# A nanobody interface with a GNAT acetyltransferase

The target is a GNAT family acetyltransferase from Amedibacillus dolichus.

Target sequence: MKTNQSQKWGFSMKELTLEEFDAMFQIMQESFPITEMRTYKEQKRLFEREDYHVYGFYEQNQLIGFLAIYEEKNFTFIEHFALTSAVRGKGYGSRILQQFISTLKKPSIFEVEYPTTEIARRRIRLYQRLGAKLFDEIDYAMPPLHQEHEPLPLYLMTFNKQLQEVDVVDMIPDIYKYVYRVEFTWKGNK

Starting nanobody: QVQLVETGGGLVQPGGSLRLSCTASGFLIGYARMNWVRQAPGKGLEWLSSISGLLGIITYADSVKGRFTISRDNAKNTLYLQMNSLQPDDTAVYFCARSRSSPIIGDFRYWGQGTQVTVSS

Modelled complex:
């Protein structure tokens, strides 16, 4: 059986360590707003967590992107996915995500912005073309990463089409507790 | 199967009060944006109030602000509308409804059968 990966892909994937952190963090700073990222020290400290994994993607020995996840007991939480500007719009995003999705052993879950901008709509359509399911009726919010910020309303998506709403809402307390390491409490409720 | 059932409507004198209830099945209201909407005789639908899911953010239409109070009991999976200082133009069928989470892309996907509120003058 011929392997397509060695003949058709211009990139390779490896798990990053602290030696590659500065390169990864530079891509992160160029890719995400302050509300969706931590300080340098806080982000670097995540590499001490056994459940936190960052995968780097390389073309010609140059880091072109990364994908950061948390592996939890019952799900894989995908936190960040970014490419350098040099490779955007060349189809790398789809190919990288397809390769990553093929490695999943647990249901994936990830946050997306509401489709109120062209960029946000394009991202949702990209994920849906890759087989993702959108939960636009679950009223979810990401806990703030910084004390001075408010919780951020977001949709949830999964690459596991078998998940139903009840499955996803059951994950939310564990996302708070194990990914964000904050207590889950209802606001405006008894 | 998603179901919403409103109760608590009836006949009340001007200045009176009523409390409406909406019991949900098939989903957990604590993770949903829930709404109260009414339809007066011969008129279109009027949105009155919503409560968001996790954050519990409450909003009101200007026409009812200060007189109506939305609340919920997630353990009973029940949404409430306390209506005070009722006037004849509050006469309507009152519905609870679930909308999408984004308020900008709001349409009502699931509705109850409604409960009649009549304020006689």
């Amino acid at each position: 059986m011929k392997t397509n990966q060695s003949q058709k892909w211009g990139f390779s994937m490896k798990e990053l360590t602290l030696e590659e952190f500065d390169a990864m963090f530079q891509i992160m700073q160029e890719s995400f707003p302050i509300t969706e990222m931590r300080t340098y020290k806080e982000q670097k400290r995540l590499f001490e967590r056994e459940d936190y994994h960052v995968y780097g993607f390389y073309e010609q020995n140059q880091l072109i992107g990364f994908l950061a996840i948390y592996e939890e007991k019952n799900f894989t939480f995908i936190e960040h996915f970014a490419l350098t500007s040099a490779v955007r719009g060349k189809g790398y995003g789809s190919r990288i995500l397809q390769q990553f999705i093929s490695t999943l052993k647990k249901p994936s879950i990830f946050e997306v912005e509401y489709p109120t901008t062209e960029i946000a709509r394009r991202r949702i359509r990209l994920y849906q073309r890759l087989g993702a399911k959108l939960f636009d009726e679950i009223d979810y919010a990401m806990p703030p990463l910084h004390q001075e910020h408010e919780p951020l309303p977001l949709y949830l998506m999964t690459f596991n089409k078998q998940l139903q709403e009840v499955d996803v809402v059951d994950m939310i307390p564990d996302i708070y507790k194990y990914v964000y390491r904050v207590e889950f409490t209802w606001k405006g409720n008894k | 199967q998603v179901q919403l059932v409103e109760t608590g409507g009836g006949l009340v004198q001007p200045g009176g009060s009523l409390r409406l209830s909406c019991t949900a099945s098939g989903f957990l209201i604590g993770y949903a944006r829930m709404n109260w909407v009414r339809q007066a005789p011969g008129k279109g639908l009027e949105w009155l109030s919503s409560i968001s899911g996790l954050l519990g953010i409450i909003t009101y239409a200007d026409s009812v602000k200060g007189r109506f109070t939305i609340s919920r009991d997630n353990a009973k999976n029940t949404l409430y509308l306390q209506m005070n200082s009722l006037q004849p133009d509050d006469t309507a069928v009152y519905f609870c409804a679930r909308s999408r989470s984004s308020p900008i892309i709001g349409d009502f996907r699931y509705w109850g059968q409604g409960t009649q509120v009549t304020v006689s003058s």

Every structure and binding outcome here is a computed prediction, not a measurement.

## CDR2 and its surroundings

The first candidate carries I51->D, at a binder CDR2 position with no steady target contact. Judged against the starting design, our incumbent, its predicted hold on the target is looser.

D51 finds no partner either. Elsewhere, binder G53 loses its hydrogen bond to target D139, and binder Y31 trades target I172 and F184 for I138 and E165. The carboxylate may disturb how the loops sit. The change is dropped.

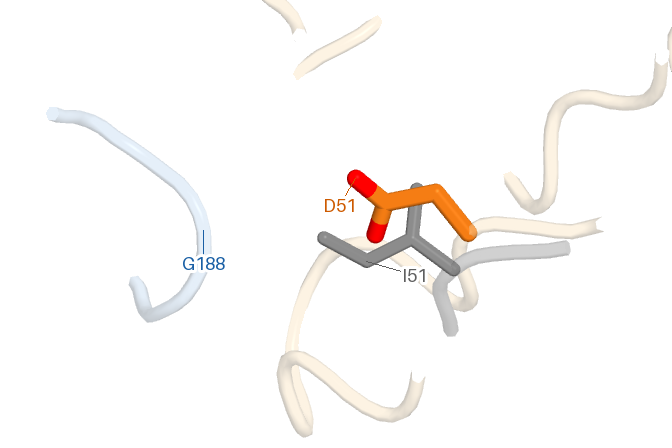
I51->D near target G188, with the old side chain gray, the new one orange and the target blue. Throughout, dashed lines are the polar contacts of just the one model drawn; the text counts only contacts that most of the models share.

The next candidate pairs G30->D in CDR1 with L55->S in CDR2. G30 grazes target W186, while L55 rests against target A141 and P151. Against the incumbent, the pair is predicted to lose on binding.

D30 still only grazes W186. S55 hydrogen-bonds to target D139 and meets P153, but gives up the leucine's contacts. Lost nonpolar surface could be the cost, though the two changes cannot be separated. Neither is kept.

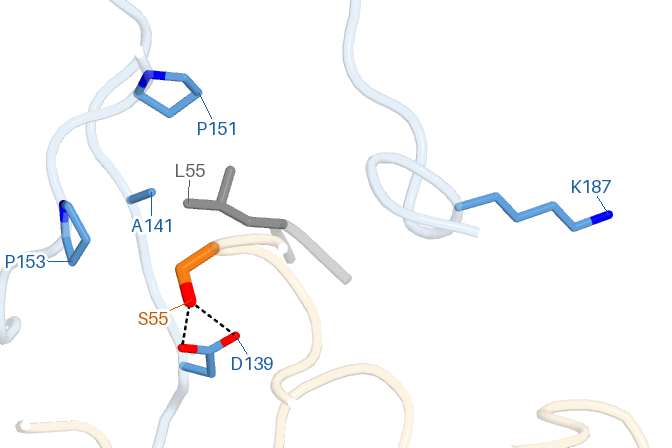
L55->S with target D139, A141, P151 and P153.

L55->W puts a large aromatic ring in place of that same leucine beside target A141 and P151. If tested, it is expected to come out about level with the incumbent.

W55 keeps P151, reaches target P144 and K187, and hydrogen-bonds to Y176. Meanwhile binder L54 loses its backbone bond to target D139. Gains and losses may cancel, and leucine stays.

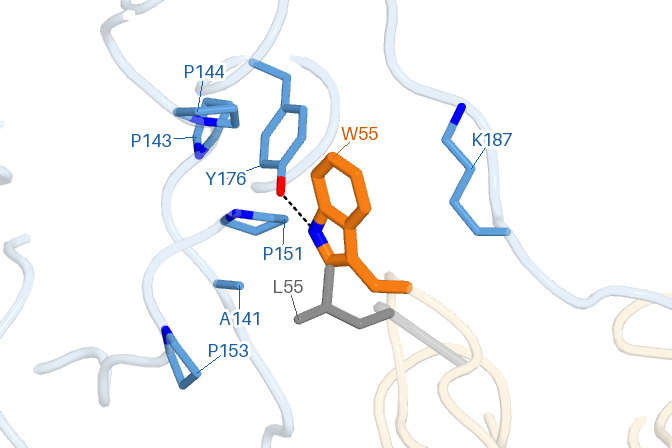
L55->W with target A141, P144, P151, Y176 and K187.

G53->A adds a methyl group to a CDR2 residue whose backbone hydrogen-bonds to target D139. After this change, the nanobody is predicted to bind far more loosely.

A53 keeps that bond and presses against D139, but neighbouring binder L54 loses its own backbone bond to the aspartate. Glycine fits tight spaces and allows backbone angles that other residues resist, and this loop may depend on either property. G53 is retained.

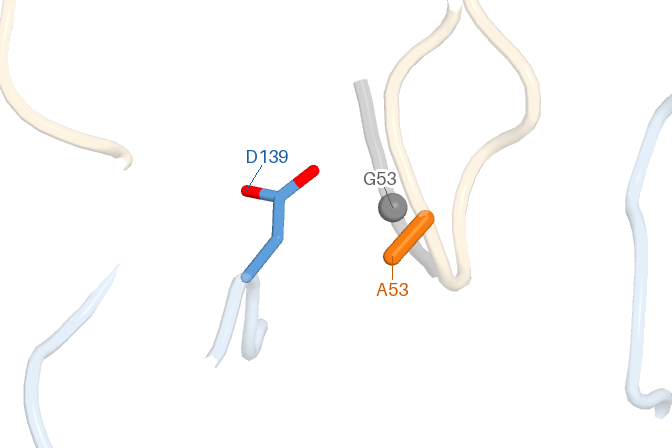
G53->A beside target D139.

L54->I moves the branch point of a CDR2 side chain. The leucine lies against target Y140, Y176 and F184, with backbone bonds to D139 and K187. The computed outcome for binding is an improvement.

I54 preserves those bonds and the contacts with Y140 and F184, and exchanges Y176 for target I172. Binder framework residue N74 also reaches target W186. Branching nearer the backbone probably suits this hydrophobic patch. This candidate becomes the incumbent.

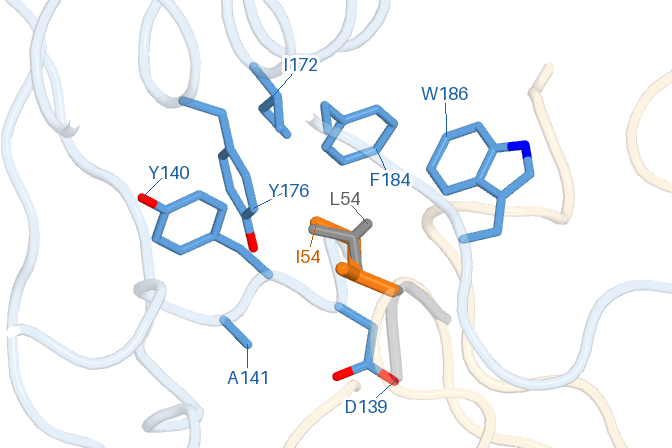
L54->I with target Y140, I172, Y176 and F184.

I51->R in CDR2 comes together with I105->G in CDR3. In the incumbent, I51 just brushes target G188, and I105 has no steady partner. Judged against that design, the candidate's modelled hold is firmer.

R51 hydrogen-bonds to the backbone of G188, while G105 makes no lasting contact. Bonds from binder I54 to target D139 and from binder R72 to target K187 are lost. Arginine's long reach is a plausible benefit, but glycine might also relax CDR3, so neither earns the credit alone. Both are carried forward.

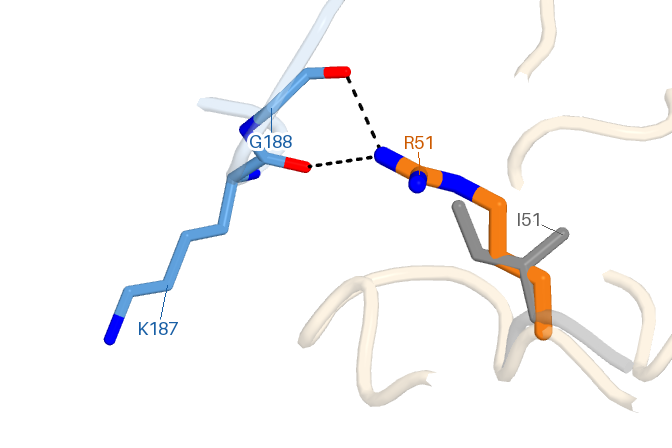
I51->R with target K187 and G188.

## CDR3 beside target T116 and E137

I104->M replaces a branched CDR3 side chain that leans on target T116. Against the incumbent, it is predicted to roughly tie on binding.

M104 has no steady contact, while binder L55 picks up target P153. The T116 contact therefore seems minor or easily compensated. The incumbent stands.

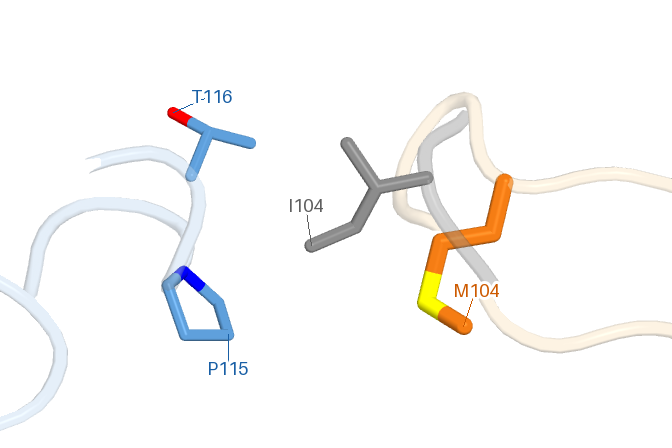
I104->M with target P115 and T116.

R98->H and Y110->G alter both ends of CDR3. R98 lies along target E137, hydrogen-bonds to its backbone and forms a salt bridge with target E165; Y110 only skims E137. If tested, this candidate is expected to finish far behind the incumbent.

H98 scarcely reaches E137, and G110 has no steady contact. Histidine is shorter than arginine and mostly neutral, so it probably serves this acidic surface poorly. Removing the tyrosine could also unsettle the loop. Both changes are discarded.

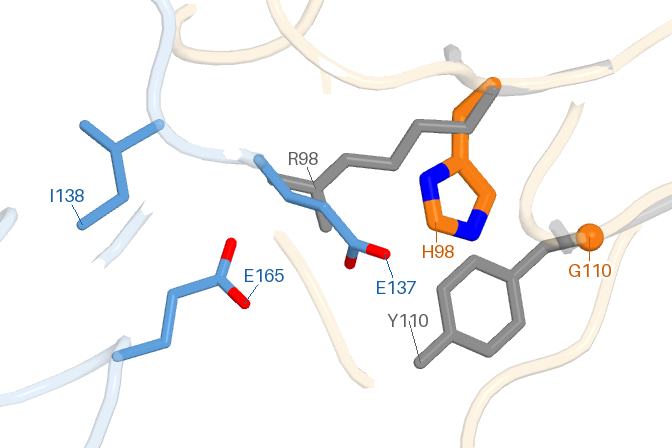
R98->H and Y110->G with target E137, I138 and E165.

## CDR2 at the hydrophobic patch

I54->F and L55->H place rings side by side in CDR2. I54 sits against target Y140, I172 and F184 and bonds to the K187 backbone, while L55 covers target A141 and P151. After these changes, predicted binding is much looser.

F54 keeps F184 but otherwise shifts to target D139, A141 and Y176, losing the K187 bond. H55 retains only P151. The rings may fit less well than aliphatic side chains, although the blame cannot be divided. The incumbent is unchanged.

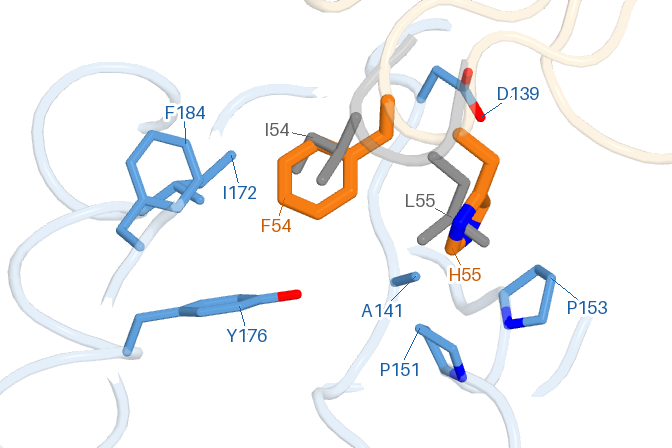
I54->F and L55->H with target D139, A141, P151, Y176 and F184.

G53->H puts an imidazole on the glycine whose backbone bonds to target D139. The computed outcome for binding is a large decline.

H53 keeps the bond, and binder S52 and I54 now engage D139 too, but I54 leaves target Y140 and I172. As with alanine, a side chain here appears to displace its neighbour, and the added polar contacts do not seem to compensate. Glycine stays.

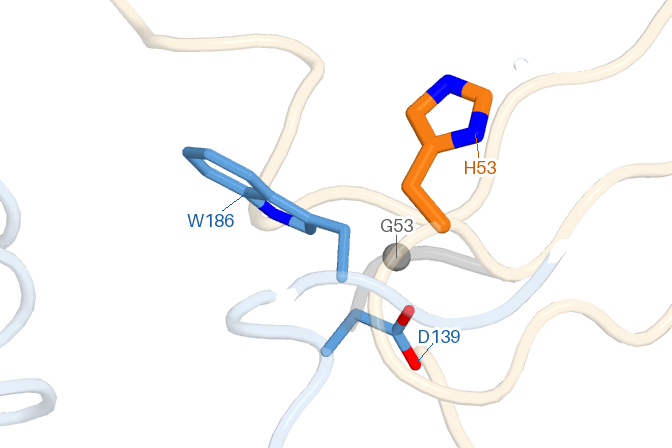
G53->H with target D139 and W186.

## The loops around target D139

S101->N lengthens a polar CDR3 residue. The serine touches target Y114 and D139, and hydrogen-bonds to the backbones of D136, I138 and D139 and to the D139 side chain. Judged against the incumbent, the predicted hold is neither clearly firmer nor looser.

N101 gives up those backbone partners and bonds to target Y114, D139 and Y155. One polar network apparently substitutes for another, and the change is not adopted.

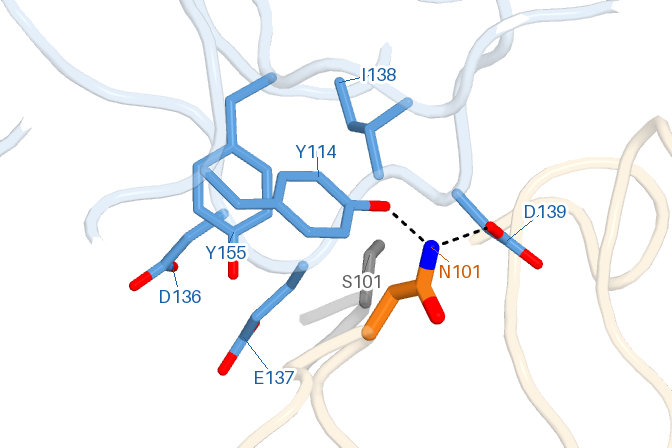
S101->N with target Y114, D136, I138, D139 and Y155.

Y31->F in CDR1 is combined with G56->L in CDR2. Y31 pairs its backbone with target D139 and nestles among V169, I172, F184 and W186; G56 lightly touches target K187. Against the incumbent, the modelled result is close to a tie.

F31 reproduces the tyrosine's contacts, suggesting that the ring matters more than the hydroxyl. L56 settles against target K187 and G188, while binder I54 loses target I172. Offsetting effects remain possible, and neither change is kept.

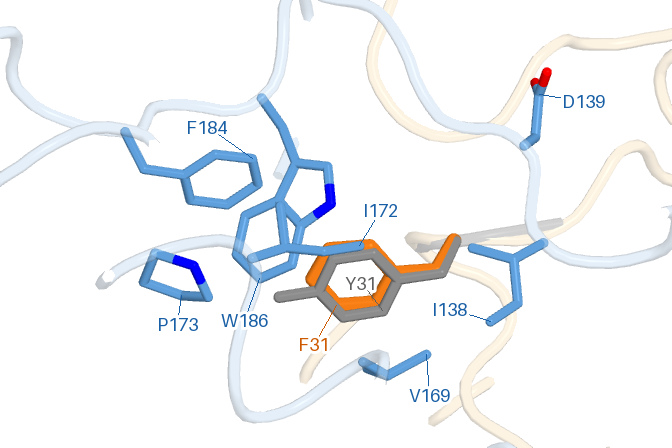
Y31->F with target D139, V169, I172, F184 and W186.

G53->I and S101->N together alter CDR2 and CDR3 residues that each hydrogen-bond to target D139. If tested, the pair is expected to fall behind the incumbent.

I53 turns to target W186 and the K187 backbone, while binder I54 loses K187 and I172. N101 bonds to target D136, I138 and Y155. Since S101->N alone is about neutral, G53->I is the likelier cause, again by rearranging CDR2. The candidate is set aside.

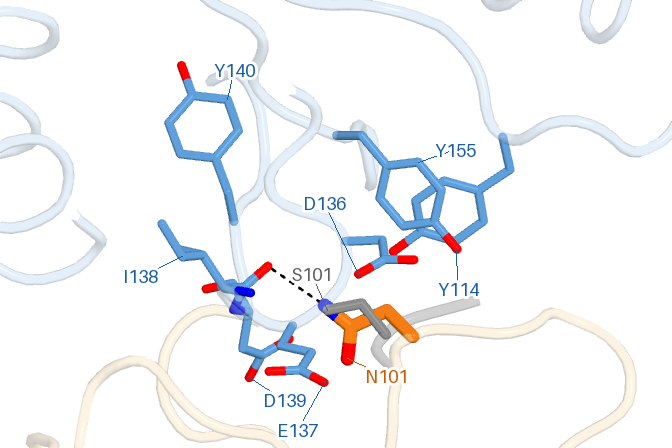
S101->N in the paired candidate, with target D136, I138, D139 and Y155.

I54->R introduces a charge where isoleucine meets target Y140, I172 and F184 and bonds to the K187 backbone. After this change, the nanobody is predicted to bind far more weakly.

R54 hydrogen-bonds to target Y176 and the T185 backbone and still touches F184, but loses Y140, I172 and K187. The new bonds probably cannot repay the cost of drawing a long, charged side chain out of water onto a hydrophobic patch. I54 remains.

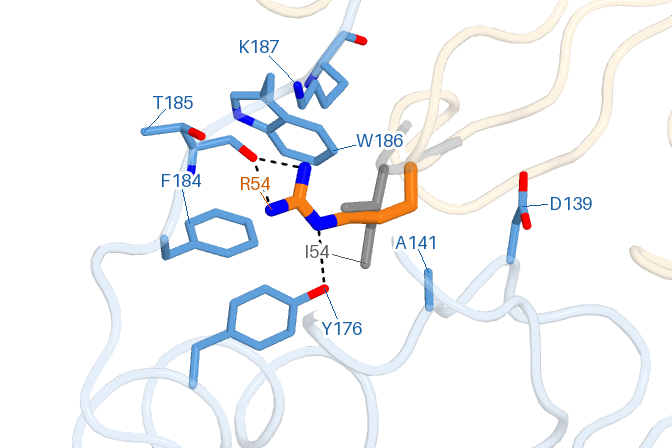
I54->R with target Y176, F184, T185 and K187.

S101->A removes the hydroxyl from the CDR3 serine that touches target Y114 and bonds to D136, I138 and D139. The computed outcome for binding is an improvement.

A101 keeps the backbone bond to D136 and fits against target D139 and Y155, shedding the other hydrogen bonds. Binder L55 gains target P153, and binder R109 settles on target E137. A hydroxyl must give up water to bond at an interface, so the serine's bonds, like the asparagine's, may bring little net benefit. This change is kept.

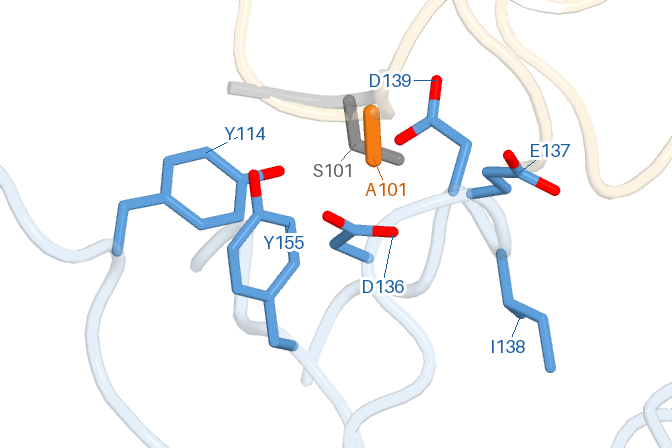
S101->A with target Y114, D136, D139 and Y155.

## The whole interface

The best design in the series carries I51->R, L54->I, S101->A and I105->G. Its predicted binding is far better than the starting design's, and its interface is modelled with confidence.

Final nanobody: QVQLVETGGGLVQPGGSLRLSCTASGFLIGYARMNWVRQAPGKGLEWLSSRSGILGIITYADSVKGRFTISRDNAKNTLYLQMNSLQPDDTAVYFCARSRASPIGGDFRYWGQGTQVTVSS

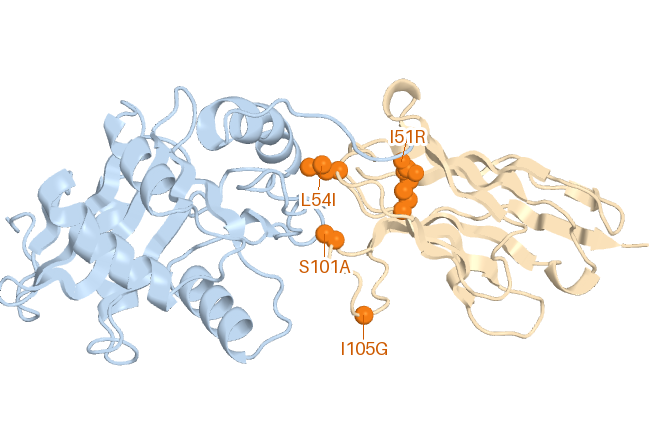
The final complex, with the target pale blue, the binder pale orange and the changed side chains as orange spheres.

The predictions favor a binder that grips target D136 and D139 through backbone hydrogen bonds from positions 31, 53 and 101. They prefer glycine at 53 and a small, nonpolar alanine at 101. Around target F184 and W186, they support an aromatic ring at binder position 31 and isoleucine at 54, with leucine or tryptophan at 55 beside target P151.

In the favored design, binder R98, R100 and R109 meet the acidic target residues D136, E137 and E165. Binder R51, favored only in company with G105, reaches the backbone of the target's tail, here at K190.

The predictions argue against side chains at 53, aspartate at 51 and arginine at 54. With less certainty about each individual change, they also discourage phenylalanine at 54, serine or histidine at 55, and replacing R98. Preserving the fit of the loops appears to matter more than adding hydrogen bonds.